An aspartate sits in a loop of the target, a DUF7455 domain-containing protein from Actinomycetes, placing a negative charge beside a hydrophobic patch of strand and helix. The binder is an antibody Fv, numbered sequentially along each chain. All structures and binding outcomes here are computed, not measured.

Target: MTTLTEETTRSTFTAADRCDACGAQAYVRVDMEAGQLMFCAHHARKFSSKISEVALSVIDETEMVAR

Starting design: VH: QVQLEQSGAEVKKPGSSVKVSCKASGPSPQTLMQSWVRQAPGQGLEWMGRIMILLDIANYAQKFQGRVTFTADKSTATSYMELRSLKSEDTAVYYCARDDRDRKGRYYIVWGLGTTVTVSS VL: DIVMTQSPLSLPVIPGEPASISCRSSQSNWGGGYKSMLDWYLQKPGQSPQLLIYLLSNRFSGVPDRFSGSGSGTDFTLTISRVEAEDVGVYYCLQSYDVIHPTFGGGTKLEIK

The two are predicted to dock like this:
Amino acid sequence: MTTLTEETTRSTFTAADRCDACGAQAYVRVDMEAGQLMFCAHHARKFSSKISEVALSVIDETEMVAR
Amino acid sequence: QVQLEQSGAEVKKPGSSVKVSCKASGPSPQTLMQSWVRQAPGQGLEWMGRIMILLDIANYAQKFQGRVTFTADKSTATSYMELRSLKSEDTAVYYCARDDRDRKGRYYIVWGLGTTVTVSS
Amino acid sequence: DIVMTQSPLSLPVIPGEPASISCRSSQSNWGGGYKSMLDWYLQKPGQSPQLLIYLLSNRFSGVPDRFSGSGSGTDFTLTISRVEAEDVGVYYCLQSYDVIHPTFGGGTKLEIK
């Protein structure tokens, strides 16, 4: 059973969600045991290697910025 | 539960630097983000900045930009704040505080006991 | 930077009576759901600050239910329904609407008359 169609294709981020590195709008959320970090597309790419090392899960909507 | 142990008091001359340490210990000592907060005698709390320890990325309050550096050593669970070009107005108690973020915000549950830095001639 | 203005600066209270501490931000909340990014701390004499209320209205573990937080927009209030002698200290609000530049209020000193 996997029919969460429209909700899964819409953005889970709003303008109030800010990058922890620079304050720009966030499009990535990294969940860790200690808590969460959020990143803009730029910083998510810059830190992708370290993010993959520490993340328990990632919600990544950077494709919404079309770059 | 988690404890933050800070280095001891320091007396410094104007123009010098100070480096304060903050070691996390106890169950689950891994820290996501940690802030530094200072308090001059008789004054309120002043946020200095924070470091994302696992990424080694810091944000500094504008007042301290260029004068302060935060670093961390993950292997020892210790973070450091170095404040350079000390002035008498930098006399304060310096706290580290663990910046615990959930999905909706951040707040400081665990604080160190503070490190007194006195800057005098 | 977002400036947080607390009032009063000093608040003498008779034990058993209520107290109310105000915190006002220089910038209004945006995004609808972010009114919760305000915390309250107590610094008792000679101690480090300790968390009382997080995310607007949630009491931290061990904080008595006589403490409550409320507010919206730019105006926030910490209420103590019955002040006790152990409540003496300086109360600070903290905003995190600006994720990379959170700021403290100037503090409110609560004293027993």
């Amino acid at each position: 059973m996997t029919t969460l169609t429209e909700e899964t294709t819409r953005s889970t981020f709003t303008a109030a969600d800010r990058c922890d590195a620079c304050g720009a709008q966030a499009y990535v959320r990294v969940d860790m045991e200690a808590g969460q970090l959020m990143f803009c597309a730029h910083h998510a790419r810059k830190f992708s290697s370290k993010i993959s090392e520490v993340a328990l899960s990632v919600i990544d909507e950077t494709e919404m910025v079309a770059r | 539960q988690v404890q933050l142990e800070q280095s001891g008091a320091e007396v410094k001359k104007p123009g010098s630097s100070v480096k304060v340490s903050c070691k996390a210990s106890g169950p689950s000592p891994q820290t996501l983000m940690q802030s530094w907060v200072r308090q001059a005698p008789g004054q309120g709390l002043e946020w200095m900045g924070r470091i994302m320890i696992l990424l080694d990325i810091a944000n500094y309050a504008q007042k301290f930009q260029g004068r302060v550096t935060f670093t961390a050593d993950k292997s020892t669970a210790t973070s450091y704040m170095e404040l350079r070009s000390l002035k008498s107005e930098d006399t304060a108690v310096y706290y580290c505080a663990r910046d615990d973020r959930d999905r909706k915000g951040r707040y400081y549950i665990v604080w160190g006991l503070g490190t007194t830095v006195t800057v005098s001639s | 930077d977002i400036v947080m203005t607390q009032s009063p600066l000093s608040l003498p209270v008779i034990p058993g009576e209520p107290a109310s501490i105000s915190c006002r931000s220089s910038q209004s909340n945006w995004g609808g759901g972010y009114k919760s990014m305000l915390d309250w701390y107590l610094q008792k004499p000679g101690q480090s600050p300790q968390l009382l209320i997080y995310l607007l209205s949630n009491r931290f573990s061990g904080v008595p239910d006589r403490f409550s937080g409320s507010g919206s927009g730019t105006d926030f209030t910490l209420t103590i329904s019955r002040v006790e002698a152990e409540d003496v200290g300086v109360y600070y609000c903290l905003q995190s609407y600006d994720v990379i530049h959170p700021t403290f209020g100037g503090g409110t000193k609560l004293e027993i008359k």

Each trial alters the working design, meaning the best so far. Swaps carry forward only where stated.

## Trial 1

Q: Heavy-chain L32 touches target M32, A34, G35 and L37; heavy-chain L55 meets target F39, F47 and K50; light-chain Y34 meets target A16. What follows heavy-chain L32Y/L55Q with light-chain Y34L?

A: The modelled interaction gets much weaker, and no reliable pose emerges. Putting polar glutamine against aromatic rings is one plausible cause.

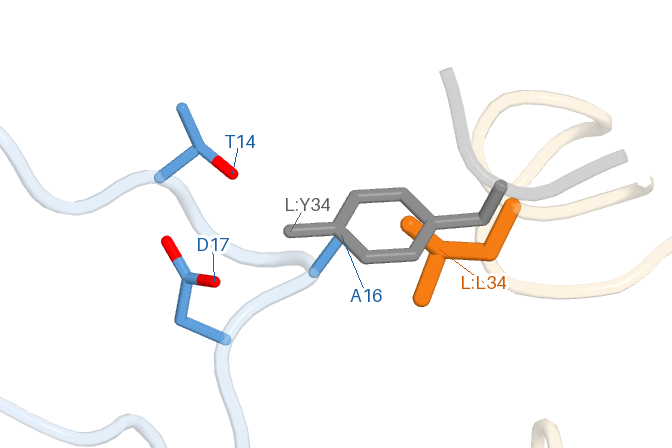
Light-chain Y34L overlaid on the earlier pose, with the old side chain gray, the new one orange, and target T14, A16 and D17 blue. Dashes in these pictures mark polar contacts in a single prediction; some don't hold up in repeat predictions, and the text doesn't count them.

## Trial 2

Q: Heavy-chain D100 grazes target A34. What if heavy-chain L32Q/D100N and light-chain Y34R replace it and the residues facing target G35 and A16?

A: The prediction hardly moves. Glutamine keeps leucine's contacts, asparagine makes no steady contact, and arginine touches target A16 and R18, where charge repulsion may offset any gain.

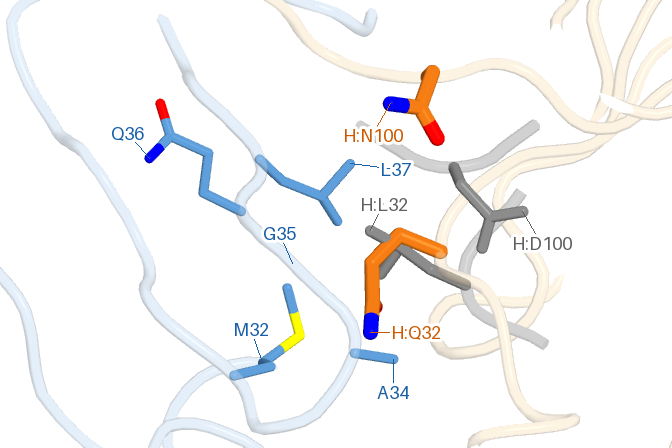
Heavy-chain L32Q/D100N with target M32, A34, G35 and L37.

## Trial 3

Q: Heavy-chain M52 lies against target D20, L37 and F39, and heavy-chain R101 forms a salt bridge with that aspartate. How does M52W/R101Y fare?

A: It comes out behind in the prediction. Tryptophan trades target F39 for A21, while tyrosine meets target G35 and Q36. Target D20 loses that salt bridge and its backbone hydrogen bond from heavy-chain R50, perhaps because the bulky tryptophan disturbs its neighbors.

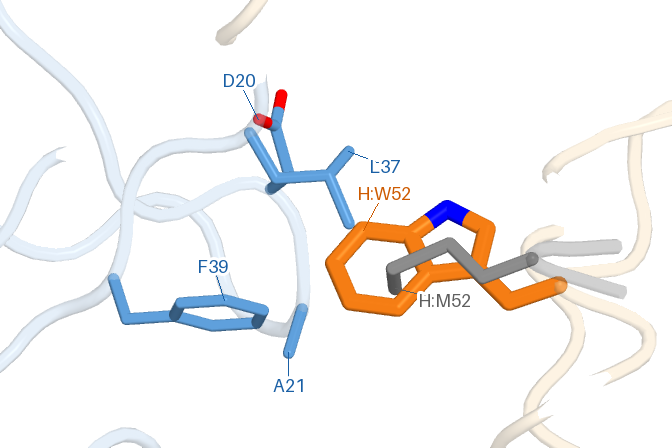
Heavy-chain M52W with target D20, A21, L37 and F39.

## Trial 4

Q: Heavy-chain R101 pairs with target D20, and light-chain I100 touches target C22 and G23. What do heavy-chain R101P and light-chain I100V do?

A: The modelled interaction holds level. Proline only brushes target A34 and G35, and valine keeps target C22. This particular salt bridge appears dispensable.

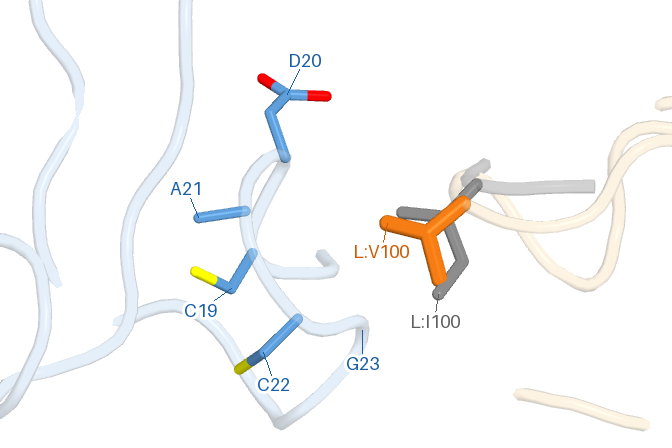
Light-chain I100V with target C19 through G23.

## Trial 5

Q: Heavy-chain L54 skims target M32, K50 and V54, while heavy-chain I57 and R103 rest on target F47 and Q36, respectively. What comes of L54I/I57S/R103T?

A: The modelled interaction gets stronger, and all three swaps enter the working design. Isoleucine settles against target V54, serine still meets F47, and threonine only grazes Q36. A closer hydrophobic fit against the helix may contribute, though no swap is isolated.

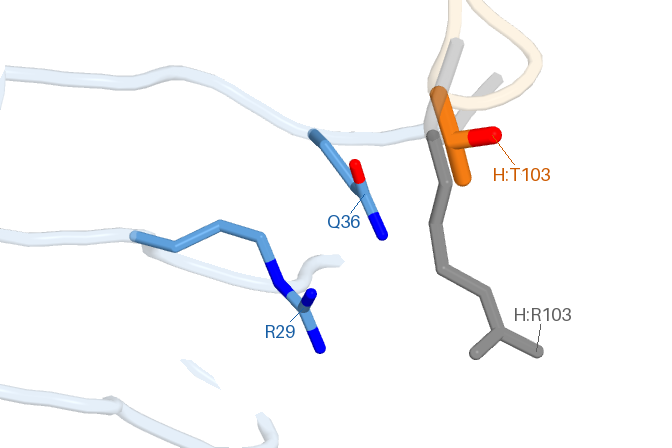
Heavy-chain R103T with target R29 and Q36.

## Trial 6

Q: Heavy-chain S57 touches target F47, heavy-chain R101 reaches target D20 and Q36, and heavy-chain T103 brushes that glutamine. Where does S57K/R101F/T103I land?

A: It falls behind in the prediction. Lysine meets target A21 instead, neither new hydrophobic residue finds a steady partner, and heavy-chain L55 leaves target L37. These losses probably add up.

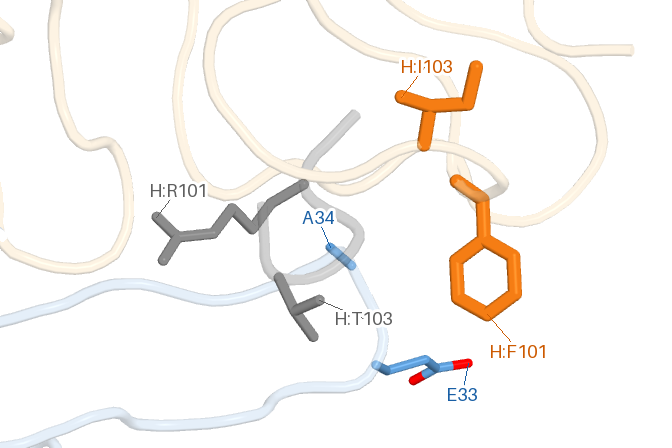
Heavy-chain R101F/T103I near target E33 and A34, with the old binder overlaid on the new pose.

## Trial 7

Q: Heavy-chain R50 hydrogen-bonds to the backbone of target D20, whose charge pairs with heavy-chain R101. What happens with R50S/R101K?

A: The modelled interaction gets far weaker. The pose shifts, and neither replacement holds the target steadily. Serine is probably too short to reach the loop, and since trial 4 tolerates losing heavy-chain R101, R50S is the likelier cause.

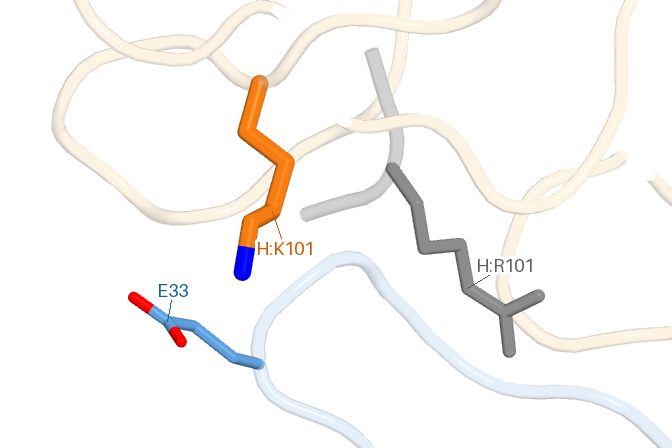
Heavy-chain R101K near target E33, with the old binder overlaid on the new pose.

## Trial 8

Q: Heavy-chain L32 now lies along target M32, A34, G35 and Q36. What does L32P do alone?

A: The prediction is essentially unchanged. Proline covers similar ground, exchanging target Q36 for L37, so leucine's length seems unnecessary.

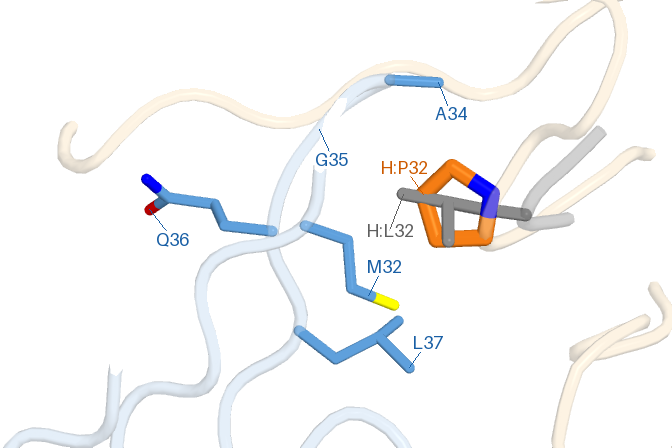
Heavy-chain L32P with target M32 and A34 through L37.

## Trial 9

Q: Heavy-chain M33, R50 and R101 all contact target D20, and the methionine also touches target L37. How does M33Y/R50V/R101T compare?

A: It comes out far behind in the prediction. Tyrosine hydrogen-bonds to target D20, but valine and threonine make no steady contact, and the pose moves. A neutral hydrogen bond apparently cannot make up for both arginines.

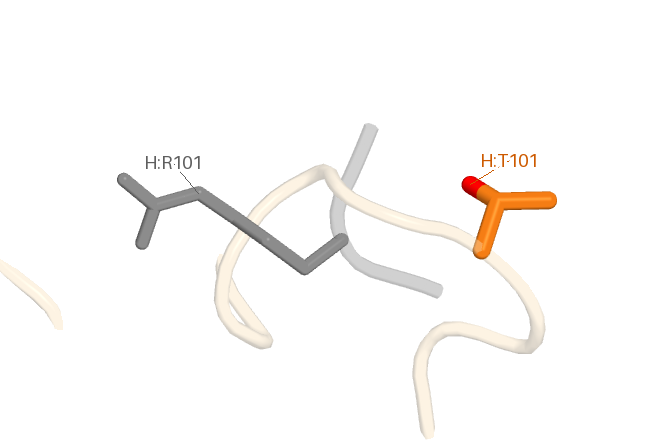
Heavy-chain R101T, with the old binder overlaid on the new pose and no target residue close enough to draw.

## Trial 10

Q: Heavy-chain L55 sits among target L37, F39, F47 and K50, with a backbone hydrogen bond to the lysine. What is the effect of L55F?

A: This swap comes out ahead in the prediction and joins the working design. Phenylalanine keeps those neighbors, though not the hydrogen bond, and adds target I51. Heavy-chain N59 also gains a bond to the backbone of target A21. The larger ring likely fills the hydrophobic patch between strand and helix more completely.

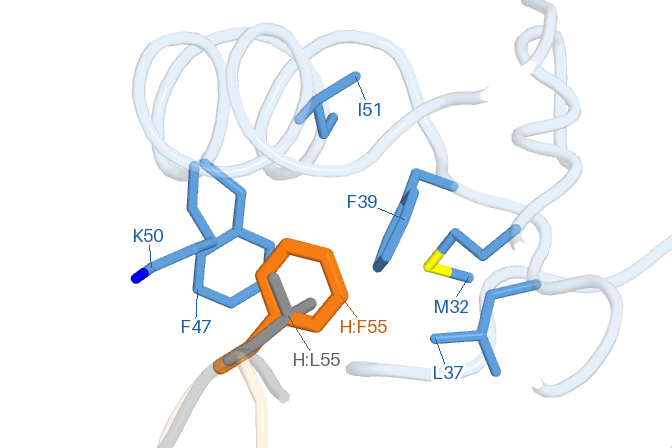
Heavy-chain L55F with target L37, F39, F47, K50 and I51.

## Trial 11

Q: Heavy-chain L32 spans target M32 and A34 through L37, while heavy-chain M33 touches target D20. What does L32P/M33I bring?

A: The modelled interaction gets stronger, and both swaps are kept. Proline rests on target G35 and L37, and isoleucine on D20 and L37. Heavy-chain R50 gains a salt bridge to target D20. Because L32P alone is neutral in trial 8, the branched isoleucine, or the pair together, probably improves the fit.

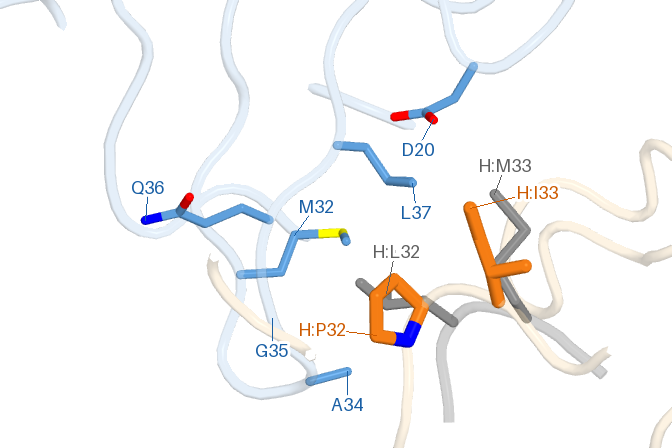
Heavy-chain L32P/M33I with target D20, G35 and L37.

## Trial 12

Q: Heavy-chain F55 occupies the hydrophobic patch, heavy-chain R106 bonds to target D20 and Q36, and light-chain I100 touches target C22. What follows heavy-chain F55N/R106K with light-chain I100L?

A: The variant lands far behind in the prediction, without a trustworthy pose. Small, polar asparagine probably suits the patch poorly, and lysine may not reproduce arginine's bonds, but the effects cannot be separated.

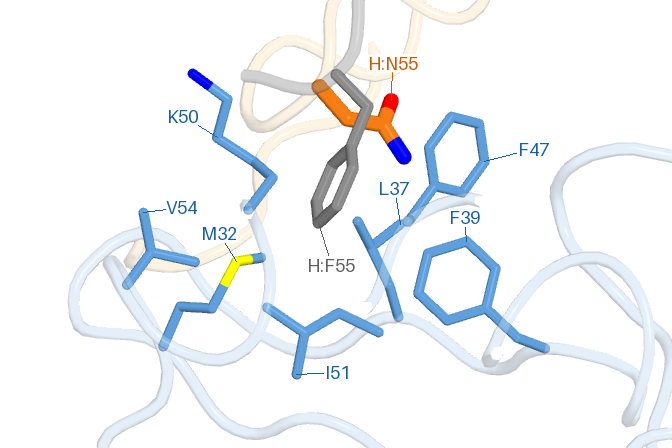
Heavy-chain F55N overlaid on the earlier pose, with target L37, F39, F47 and I51.

## Trial 13

Q: Heavy-chain T31 grazes target A34, and light-chain I100 meets target C22. How do heavy-chain T31L and light-chain I100F fare?

A: The modelled interaction gets much weaker. Leucine reaches target L37 and phenylalanine spreads over target D20 through G23, but heavy-chain contacts with target M32, E33 and G35 are lost. The added bulk may displace neighboring residues.

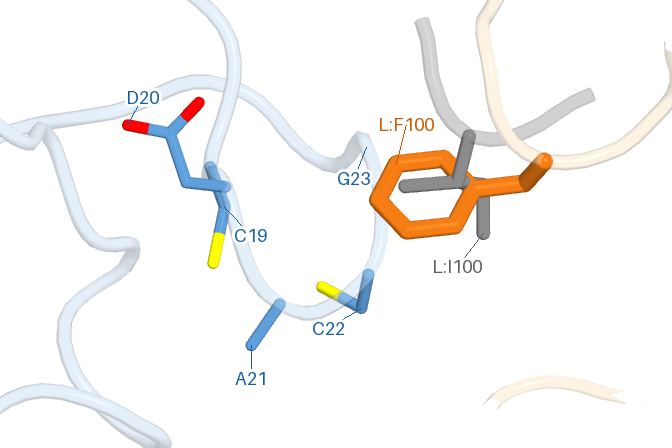
Light-chain I100F with target C19 through G23.

## Trial 14

Q: Heavy-chain P32 touches target G35 and L37, and heavy-chain R50 holds target D20 by backbone and side chain. What results from P32N/R50N?

A: The pair comes out behind in the prediction. Heavy-chain N32 hydrogen-bonds to the backbone of target G35, but heavy-chain N50 has no steady partner. Losing arginine's reach and charge likely outweighs the new bond.

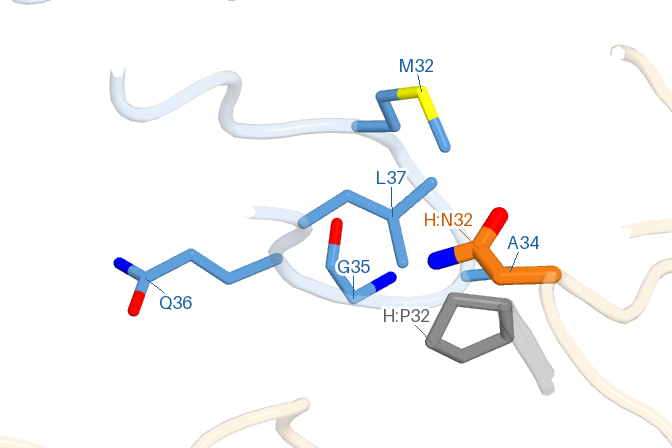
Heavy-chain P32N with target M32, A34, G35 and L37.

## Trial 15

Q: Heavy-chain P32 meets target G35 and L37, heavy-chain I54 meets target M32, K50 and V54, and heavy-chain F55 covers the hydrophobic patch. What does P32W/I54F/F55V do?

A: A far weaker modelled interaction results. Phenylalanine takes over much of the patch, valine retains only target F47 and K50, and tryptophan makes no lasting contact. Heavy-chain R50 loses its salt bridge, suggesting that the redistributed bulk unsettles the fit at target D20.

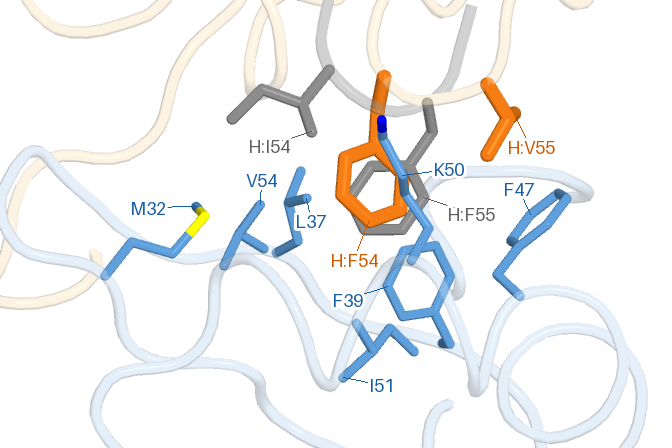
Heavy-chain I54F/F55V with target L37, F39, F47, K50 and V54.

## Trial 16

Q: Heavy-chain S57 brushes target F47, heavy-chain R101 now bonds to the backbone of target E33, A34 and Q36, and light-chain F60 has no steady contact. What about heavy-chain S57H/R101K with light-chain F60Y?

A: The prediction stays about even. Histidine touches target F47 and hydrogen-bonds to the backbone of target A21, while lysine merely skims target E33 through G35. Gain and loss may cancel.

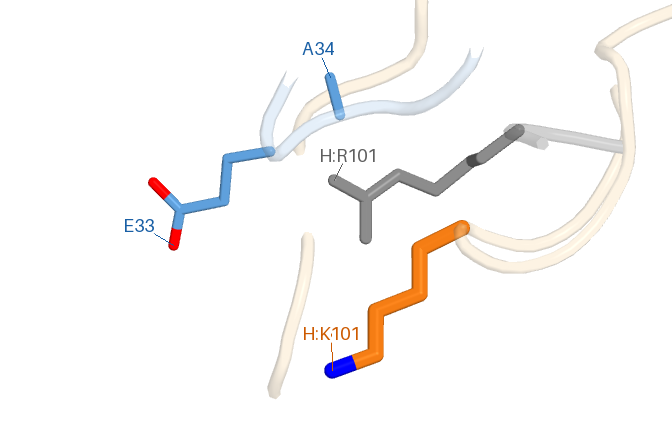
Heavy-chain R101K near target E33 and A34, with the old binder overlaid on the new pose.

## Trial 17

Q: Heavy-chain T31 makes only glancing contact with target A34. What does T31H do alone?

A: The modelled interaction gets weaker. Histidine still just grazes that alanine. Heavy-chain D102 gains contacts, but heavy-chain R101 loses its bonds to the backbone of target E33 and A34. As in trial 13, a larger residue here may disturb its neighbors.

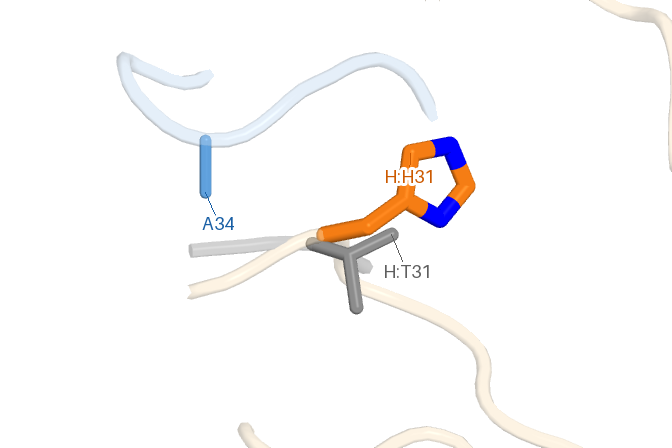
Heavy-chain T31H with target A34.

## What the predictions favor

The best design is that of trial 11, carrying heavy-chain L32P/M33I/L54I/L55F/I57S/R103T. It comes out far ahead of the start in the prediction, with a confidently modelled interface.

Final design: VH: QVQLEQSGAEVKKPGSSVKVSCKASGPSPQTPIQSWVRQAPGQGLEWMGRIMIIFDSANYAQKFQGRVTFTADKSTATSYMELRSLKSEDTAVYYCARDDRDTKGRYYIVWGLGTTVTVSS VL: DIVMTQSPLSLPVIPGEPASISCRSSQSNWGGGYKSMLDWYLQKPGQSPQLLIYLLSNRFSGVPDRFSGSGSGTDFTLTISRVEAEDVGVYYCLQSYDVIHPTFGGGTKLEIK

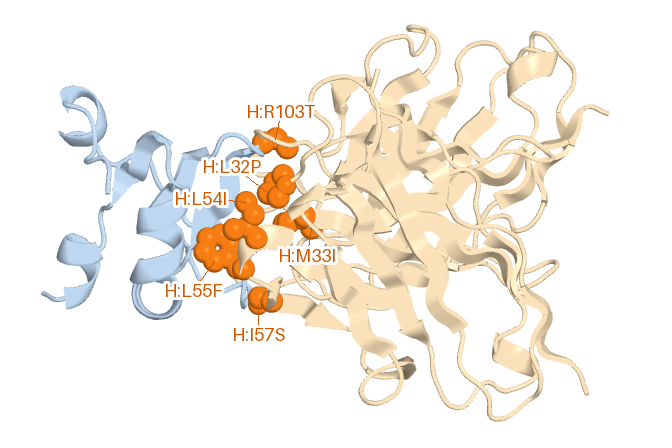
The final complex, with the target pale blue, the binder pale orange, and side chains that differ from the start as orange spheres.

At the patch formed by target L37, F39, F47 and I51, the predictions favor a large hydrophobic side chain at heavy-chain 55. Phenylalanine there is the only gain traced to a single swap. Isoleucines at heavy-chain 33 and 54 add packing nearby.

Around target D20, they favor long, positive side chains, namely heavy-chain R50 and R106, with heavy-chain M52 packed alongside. Every variant replacing one of these falls behind, although each also carries other swaps. Heavy-chain 57 and 101 appear more forgiving, and heavy-chain 32 accepts leucine, glutamine or proline.

The predictions argue against small or polar residues at heavy-chain 55 and larger ones at heavy-chain 31. Less certainly, they also disfavor bulky aromatics at heavy-chain 32 and 52 and at light-chain 100.